The target is the PDZ domain of Syntrophin-1 from Caenorhabditis elegans.

Target sequence: TVRVVKYDGNGLGISIKGGRDNNMPIVISKIFKGMAADQAGELFLDDVIISVNGENLLDASHEEAVRALKRAGRVVDLQVQYRR

Starting antibody Fv, numbered sequentially along each chain: VH: QVQLQESGPGLVKPSQTLSLTCSFSGFSFSTDYYGVGWIRQPSGKGLEWLAHIYDDGITFYNPSLKSRLTISKDTSKNQVSLKITSVTAADTAVYFCARNLEFTEYFDSWGQGTLVTVSS VL: DIQMTQSTSSLSASVGDRVTITCRASQSIRSNLNWYQQKPGKAVKLLIYWASYLQSGVPSRFSGSGSGTDYTLTISSLQQEDFATYFCQQELSPPVTFGQGTKLEIK

Backbone model:
Amino acid sequence: TVRVVKYDGNGLGISIKGGRDNNMPIVISKIFKGMAADQAGELFLDDVIISVNGENLLDASHEEAVRALKRAGRVVDLQVQYRR
Amino acid sequence: QVQLQESGPGLVKPSQTLSLTCSFSGFSFSTDYYGVGWIRQPSGKGLEWLAHIYDDGITFYNPSLKSRLTISKDTSKNQVSLKITSVTAADTAVYFCARNLEFTEYFDSWGQGTLVTVSS
Amino acid sequence: DIQMTQSTSSLSASVGDRVTITCRASQSIRSNLNWYQQKPGKAVKLLIYWASYLQSGVPSRFSGSGSGTDYTLTISSLQQEDFATYFCQQELSPPVTFGQGTKLEIK
Repeated sequence: TVRVVKYDGNGLGISIKGGRDNNMPIVISKIFKGMAADQAGELFLDDVIISVNGENLLDASHEEAVRALKRAGRVVDLQVQYRR
Repeated sequence: QVQLQESGPGLVKPSQTLSLTCSFSGFSFSTDYYGVGWIRQPSGKGLEWLAHIYDDGITFYNPSLKSRLTISKDTSKNQVSLKITSVTAADTAVYFCARNLEFTEYFDSWGQGTLVTVSS
Repeated sequence: DIQMTQSTSSLSASVGDRVTITCRASQSIRSNLNWYQQKPGKAVKLLIYWASYLQSGVPSRFSGSGSGTDYTLTISSLQQEDFATYFCQQELSPPVTFGQGTKLEIK
């Protein structure tokens, strides 16, 4: 589990791809330099996002994953599986 | 049905401010979590991304143009606006607005574009 | 910035041909690549996202492939309506950048 805390009006600072509708897990596709996820230093490209604040994403559509990330608030606990 | 429509002045004189508006329907910022942004294409040339804005007001700008760009939104009107200050002939282009689902950066719907010519 | 290069600016082909359009990134973009179709006077259309995923409503004759720095768009049997300009775009690193385009013309 990686805790990411959003800083002073910054977003989470990631992009994702995948989802049930693409027969693909939800994975981190981009980490924006200098934003919260990058500053946490524990997230990497292609990491699978298993859950967001306890909300399971393993069978989520892409849109469901977007909504979960959006409603996670300022403190975001990401359960990830490394794919390096 | 998702539609985006650009509107702009057509002709702008050098050194003035170019103002563009994107009106969209078939989605909204607050319920669908989309960003709306601007991409331009000078005649016979490639596409250049300019700026994006999301429902929470977070903005992203192309660093090469950031000092001259301002993007804003009016959520109640389903509109996004772009201003480009101190225009020159290099800003002559077709301007498109397009949307992307938040946390992705591909543009799944585009407007038809509006030509802006910068001429003295 | 990641530069996207489409080395061929114009291709001539006939209806029924198999056409391949290439795109090269200045560094690995990890399949974070999209393809678009542009026709004069019409909205730009997304064809392929994440290198190989077909956008809803796009004919199955379109496909994408590639990895790392080298990507291709293939049209398996060219149709009259496919004569257009095709752009690649990377989404790995801001600013998002586009290739210069490949115009597909009637031979």

All structures here are predicted, and every statement about binding is inferred from them rather than measured.

## Design 1: VH E102A

With VH E102A in CDR-H3, the Fv is expected to be a stronger binder than the starting design, which is the initial reference. The glutamate lies against target K70 and forms a salt bridge with it, whereas alanine only grazes target V66 and K70. The neighbouring VH F103 now also reaches K70. The smaller side chain may let this ring settle more favorably, outweighing the lost charge pair. The replacement is carried forward.

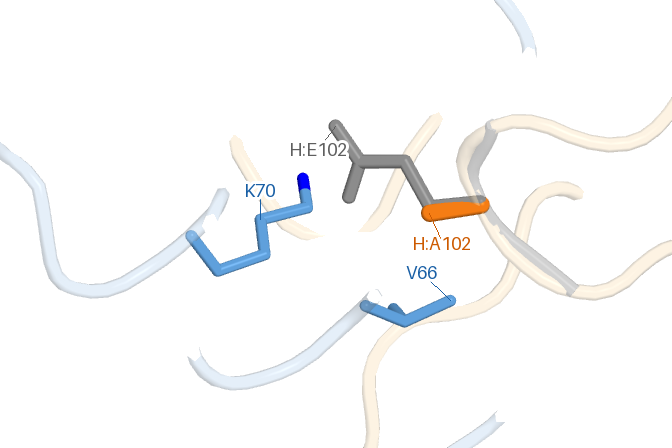
VH E102A beside target V66 and K70, with the old side chain in gray, the new one in orange and target residues in blue. Throughout, dashed lines are the polar contacts of just the one model drawn; the description keeps to bonds found in a majority of the models.

## Design 2: VL V96L

The CDR-L3 replacement VL V96L leaves expected binding about the same. Valine makes only marginal contact with target K30, and the longer leucine does no more, so the added hydrophobic bulk appears to go unused. The reference keeps valine.

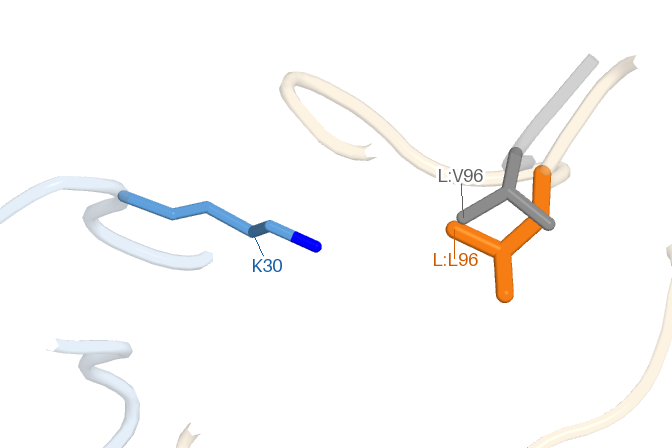
VL V96L near target K30.

## Design 3: VL R30S

VL R30S, in CDR-L1, is expected to bind about as well as the reference. Serine preserves the backbone hydrogen bond to target K17 but gives up arginine's salt bridge with target D46 and its contact with L45. Packing also lapses between VH E105 and target K30, and between VL W50 and target N22. The arginine side chain thus seems to add little on balance, and the reference is unchanged.

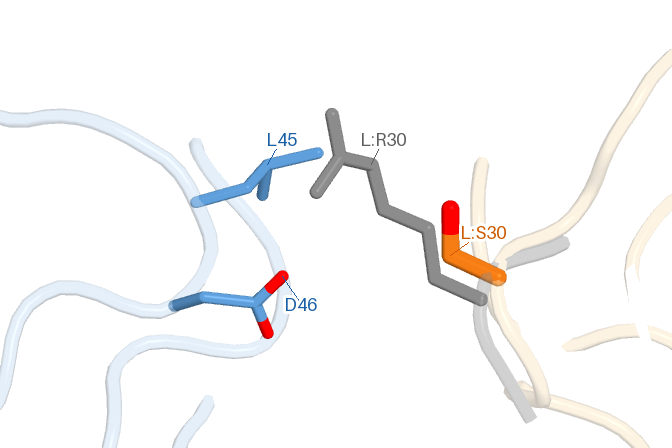
VL R30S with target L45 and D46.

## Design 4: VH F103W

VH F103W in CDR-H3 is expected to give a much weaker binder. Phenylalanine sits among target I14, I16, V66, L69 and K70, between a strand and a helix, and its backbone hydrogen-bonds to that of I16. With tryptophan, the complex cannot be modelled reliably. A likely explanation is that this largely hydrophobic pocket has no room for the larger indole. Phenylalanine is retained.

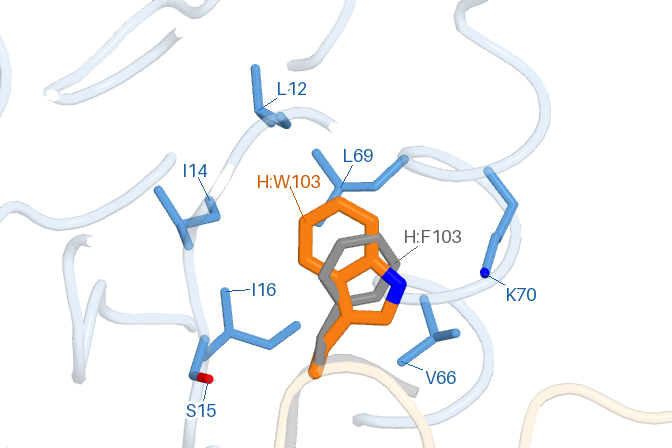
VH F103W among target L12, I14, S15, I16, V66, L69 and K70.

## Design 5: VH Y33G

For VH Y33G in CDR-H1, the expectation is a weaker binder. Tyrosine covers V66, R67 and K70 on the target helix, while glycine scarcely reaches K70. VH E105 also stops packing against target K30. Leaving the helix surface uncovered probably accounts for the decline, and the replacement is dropped.

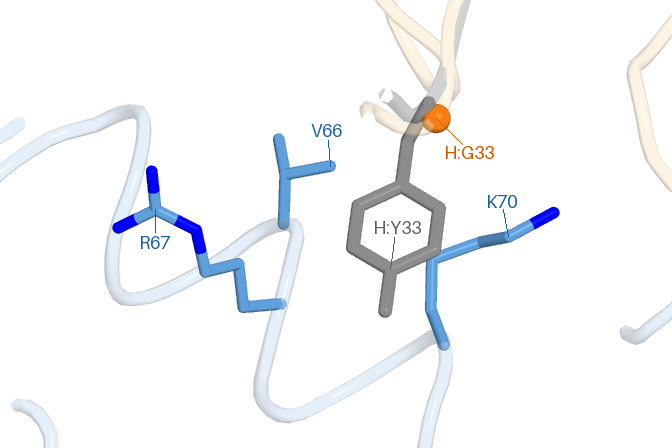
VH Y33G with target V66, R67 and K70.

## Design 6: VL E91D

VL E91D shortens an acidic side chain in CDR-L3, with no appreciable change in expected binding. The hydrogen bond to target K30 involves the backbone and survives, which may explain the tolerance. Elsewhere, the VL N32 hydrogen bond to target K17 disappears, as does packing of VH E105 against target K30 and of VL W50 against target N22, at no evident cost. The reference keeps glutamate.

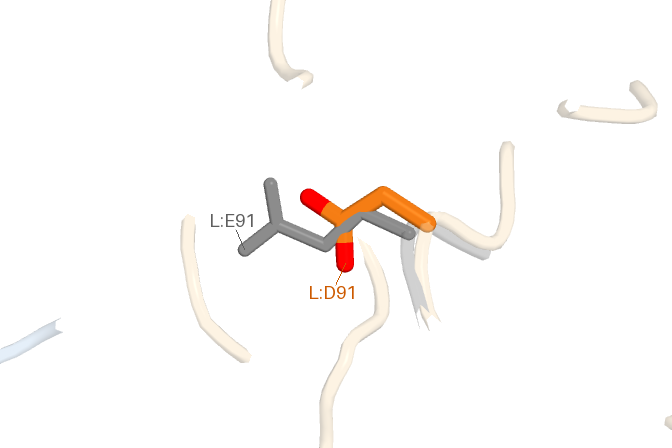
VL E91D, with no target residue near enough to be shown.

## Design 7: VH E105Q

The design carrying VH E105Q in CDR-H3 is expected to be a far weaker binder. Glutamate hydrogen-bonds to target S15 and rests against target K30, forming a salt bridge. Glutamine is similar in size but neutral, and no dependable binding arrangement is predicted for it. This suggests that the negative charge matters here, although the new contacts cannot be assessed. Glutamate stays.

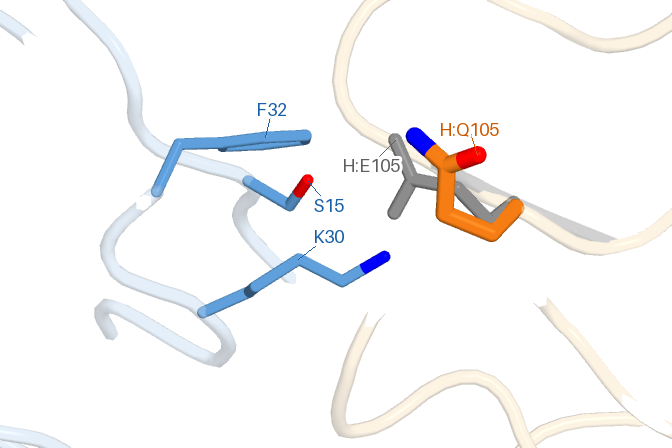
VH E105Q superimposed on the reference pose, with target S15, K30 and F32.

## Design 8: VL P94D

VL P94D, in CDR-L3, is expected to make the Fv a stronger binder. Proline lies against target K30 and F32; aspartate keeps the F32 contact and forms a salt bridge with K30. In exchange, VL E91 loses its backbone hydrogen bond to K30, and VH F103 and E105 no longer pack against target I16 and K30, respectively. A polar side chain compatible with the lysine, or release of proline's backbone constraint, may underlie the gain. This design becomes the reference.

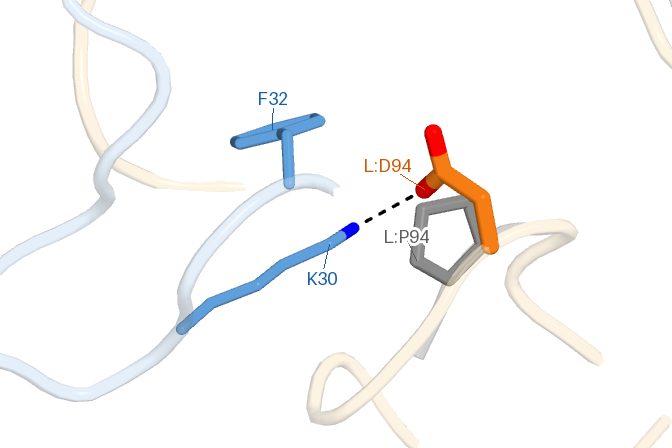
VL P94D beside target K30 and F32.

## Design 9: VH E105T

With VH E105T, the design is expected to be a weaker binder. In the current reference, this CDR-H3 glutamate hydrogen-bonds to target S15, whereas threonine only brushes S15 and K30. A new hydrogen bond from VL N32 to the backbone of target S29 apparently does not compensate. Together with the glutamine result, this points to a need for both reach and negative charge, and glutamate is kept.

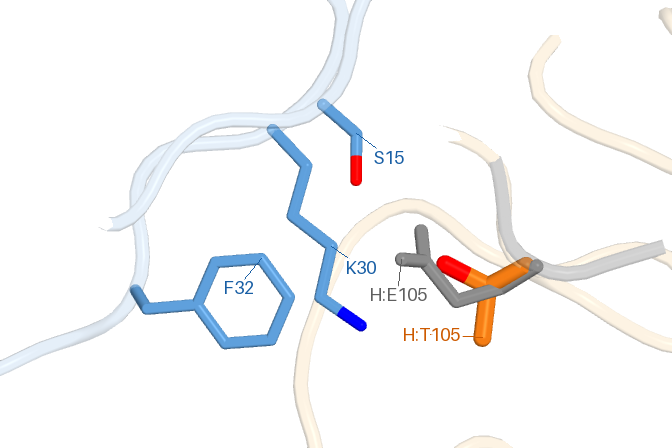
VH E105T with target S15, K30 and F32.

## Design 10: VL D94Q

VL D94Q is expected to be roughly equal to the reference as a binder. Glutamine maintains the contact with target F32 but lacks the salt bridge to K30. Meanwhile, VH F103 regains its packing against target I16, and VL E91 its backbone hydrogen bond to K30. The salt bridge therefore seems dispensable, perhaps because these restored contacts offset it. Aspartate remains in the reference.

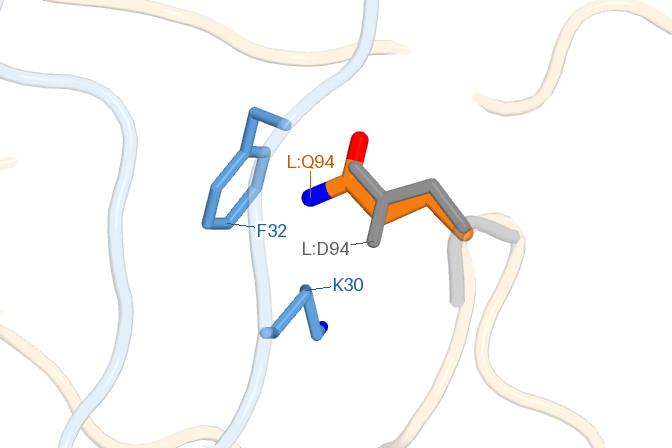
VL D94Q beside target K30 and F32.

## Design 11: VL D94K

Reversing the charge with VL D94K is expected to produce a much weaker binder. Lysine still contacts target F32, and VH F103 again packs against target I16, but a positive charge now sits close to target K30. Since both aspartate and neutral glutamine are accommodated here, repulsion is the probable cause. The replacement is not adopted.

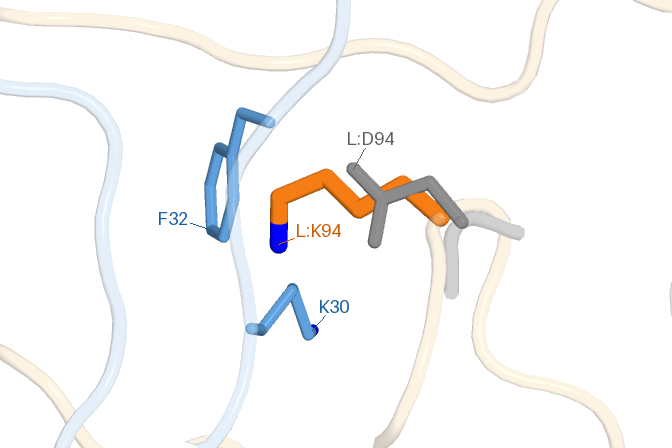
VL D94K beside target K30 and F32.

## Design 12: VL W50T

The CDR-L2 replacement VL W50T yields what is expected to be a far weaker binder. Tryptophan spans target K17, G18, N22 and H62, of which threonine reaches only K17. The hydrogen bonds from VH E105 to target S15 and from VL N32 to target K17 are also lost, although E105 picks up contact with target F32. A small side chain apparently cannot substitute for the broad indole face, and tryptophan is retained.

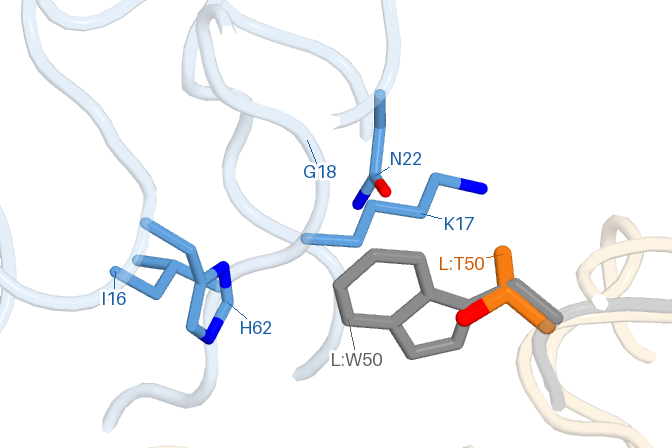
VL W50T with target I16, K17, G18, N22 and H62.

## Design 13: VL W50E

VL W50E is also expected to be a much weaker binder than the reference. Glutamate could in principle pair with target K17, but it merely packs there and abandons G18, N22 and H62. VL Y53 loses its hydrogen bond to the backbone of target N22. Added contacts of VH F103, VH E105 and VL N32 with target I16, K30 and S29, respectively, do not make up the difference. Both replacements suggest that this site needs a large packing surface, and the reference stands.

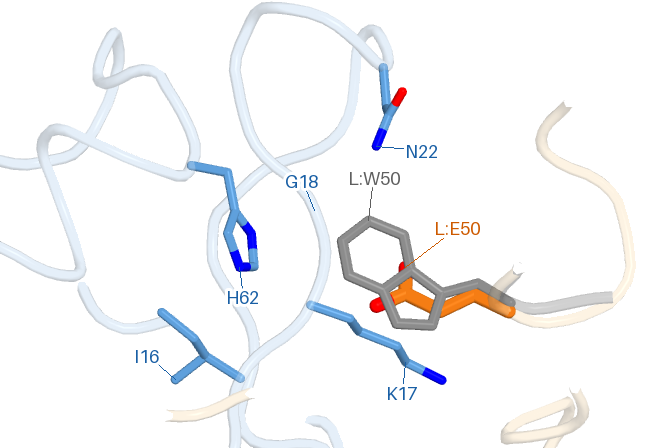
VL W50E with target I16, K17, G18, N22 and H62.

## Design 14: VL R30F

With VL R30F in CDR-L1, a far weaker binder is expected. Arginine contacts target L45, pairs with D46 and makes a backbone hydrogen bond to K17; the phenylalanine variant cannot be placed on the target with confidence. Because serine is tolerated, losing the salt bridge is unlikely to be the explanation. More plausibly, a rigid hydrophobic ring fits poorly at this partly charged site. Arginine is kept.

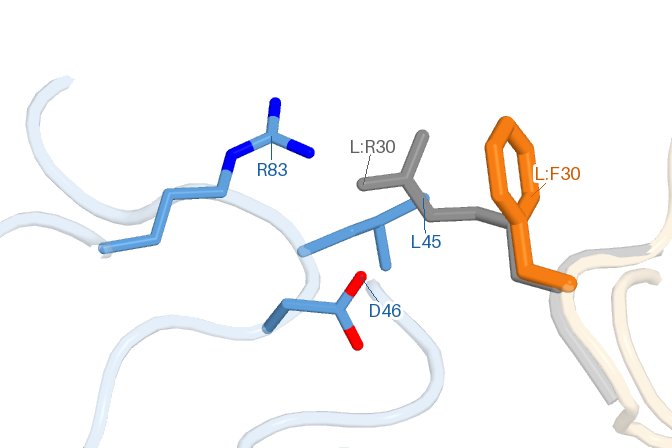
VL R30F superimposed on the reference pose, with target L45, D46 and R83.

## Design 15: VH Y54D

VH Y54D in CDR-H2 is expected to give a stronger binder. Tyrosine has no consistent contact with the target, whereas aspartate joins VH D55 and D56 in forming salt bridges with target K70. VH I58 gains contact with target G11, while VH T104 loses its packing against target H62 and VL Y49 its hydrogen bond to target N22. The gain probably comes from turning an idle position into part of an acidic cluster around the lysine. The replacement is carried forward.

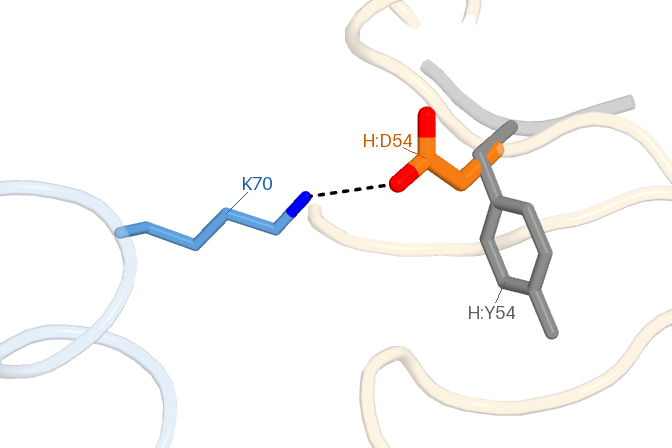
VH Y54D beside target K70.

## Final design and target preferences

The best design overall is design 15, which carries VH E102A + VH Y54D + VL P94D. It is expected to be a much stronger binder than the starting Fv, and its interface is predicted with confidence.

Final sequence: VH: QVQLQESGPGLVKPSQTLSLTCSFSGFSFSTDYYGVGWIRQPSGKGLEWLAHIDDDGITFYNPSLKSRLTISKDTSKNQVSLKITSVTAADTAVYFCARNLAFTEYFDSWGQGTLVTVSS VL: DIQMTQSTSSLSASVGDRVTITCRASQSIRSNLNWYQQKPGKAVKLLIYWASYLQSGVPSRFSGSGSGTDYTLTISSLQQEDFATYFCQQELSDPVTFGQGTKLEIK

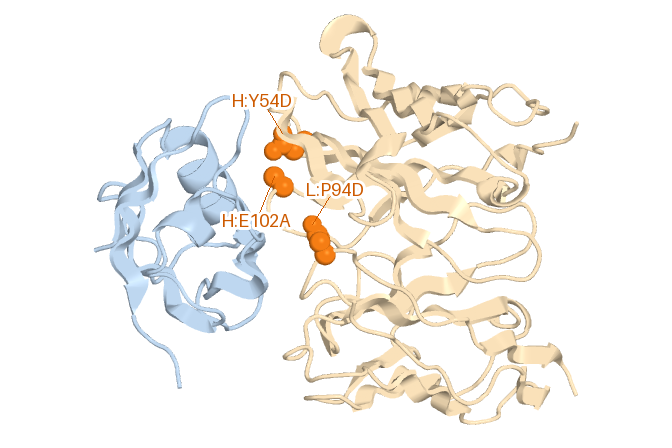
The whole final complex, with the target in pale blue, the binder in pale orange and the side chains that differ from the start as orange spheres.

The predictions favor aromatic side chains matched to their sites: phenylalanine at VH 103 in the pocket lined by target I14, V66 and L69, tyrosine at VH 33 against the helix, and tryptophan at VL 50 across target K17, G18, N22 and H62. They also favor well-placed acids at the target's lysines, with aspartates at VH 54 to 56 around K70 and glutamate at VH 105 reaching S15 and K30. Placement matters, since VH 102 does better as alanine than as a salt-bridging glutamate, and VL 94 accepts either aspartate or glutamine.

The modelled interface tolerates serine at VL 30, aspartate at VL 91 and leucine at VL 96. The predictions argue against enlarging VH F103, stripping the ring from VH Y33 or VL W50, neutralizing VH E105, putting phenylalanine at VL 30, or placing a positive charge at VL 94 beside target K30.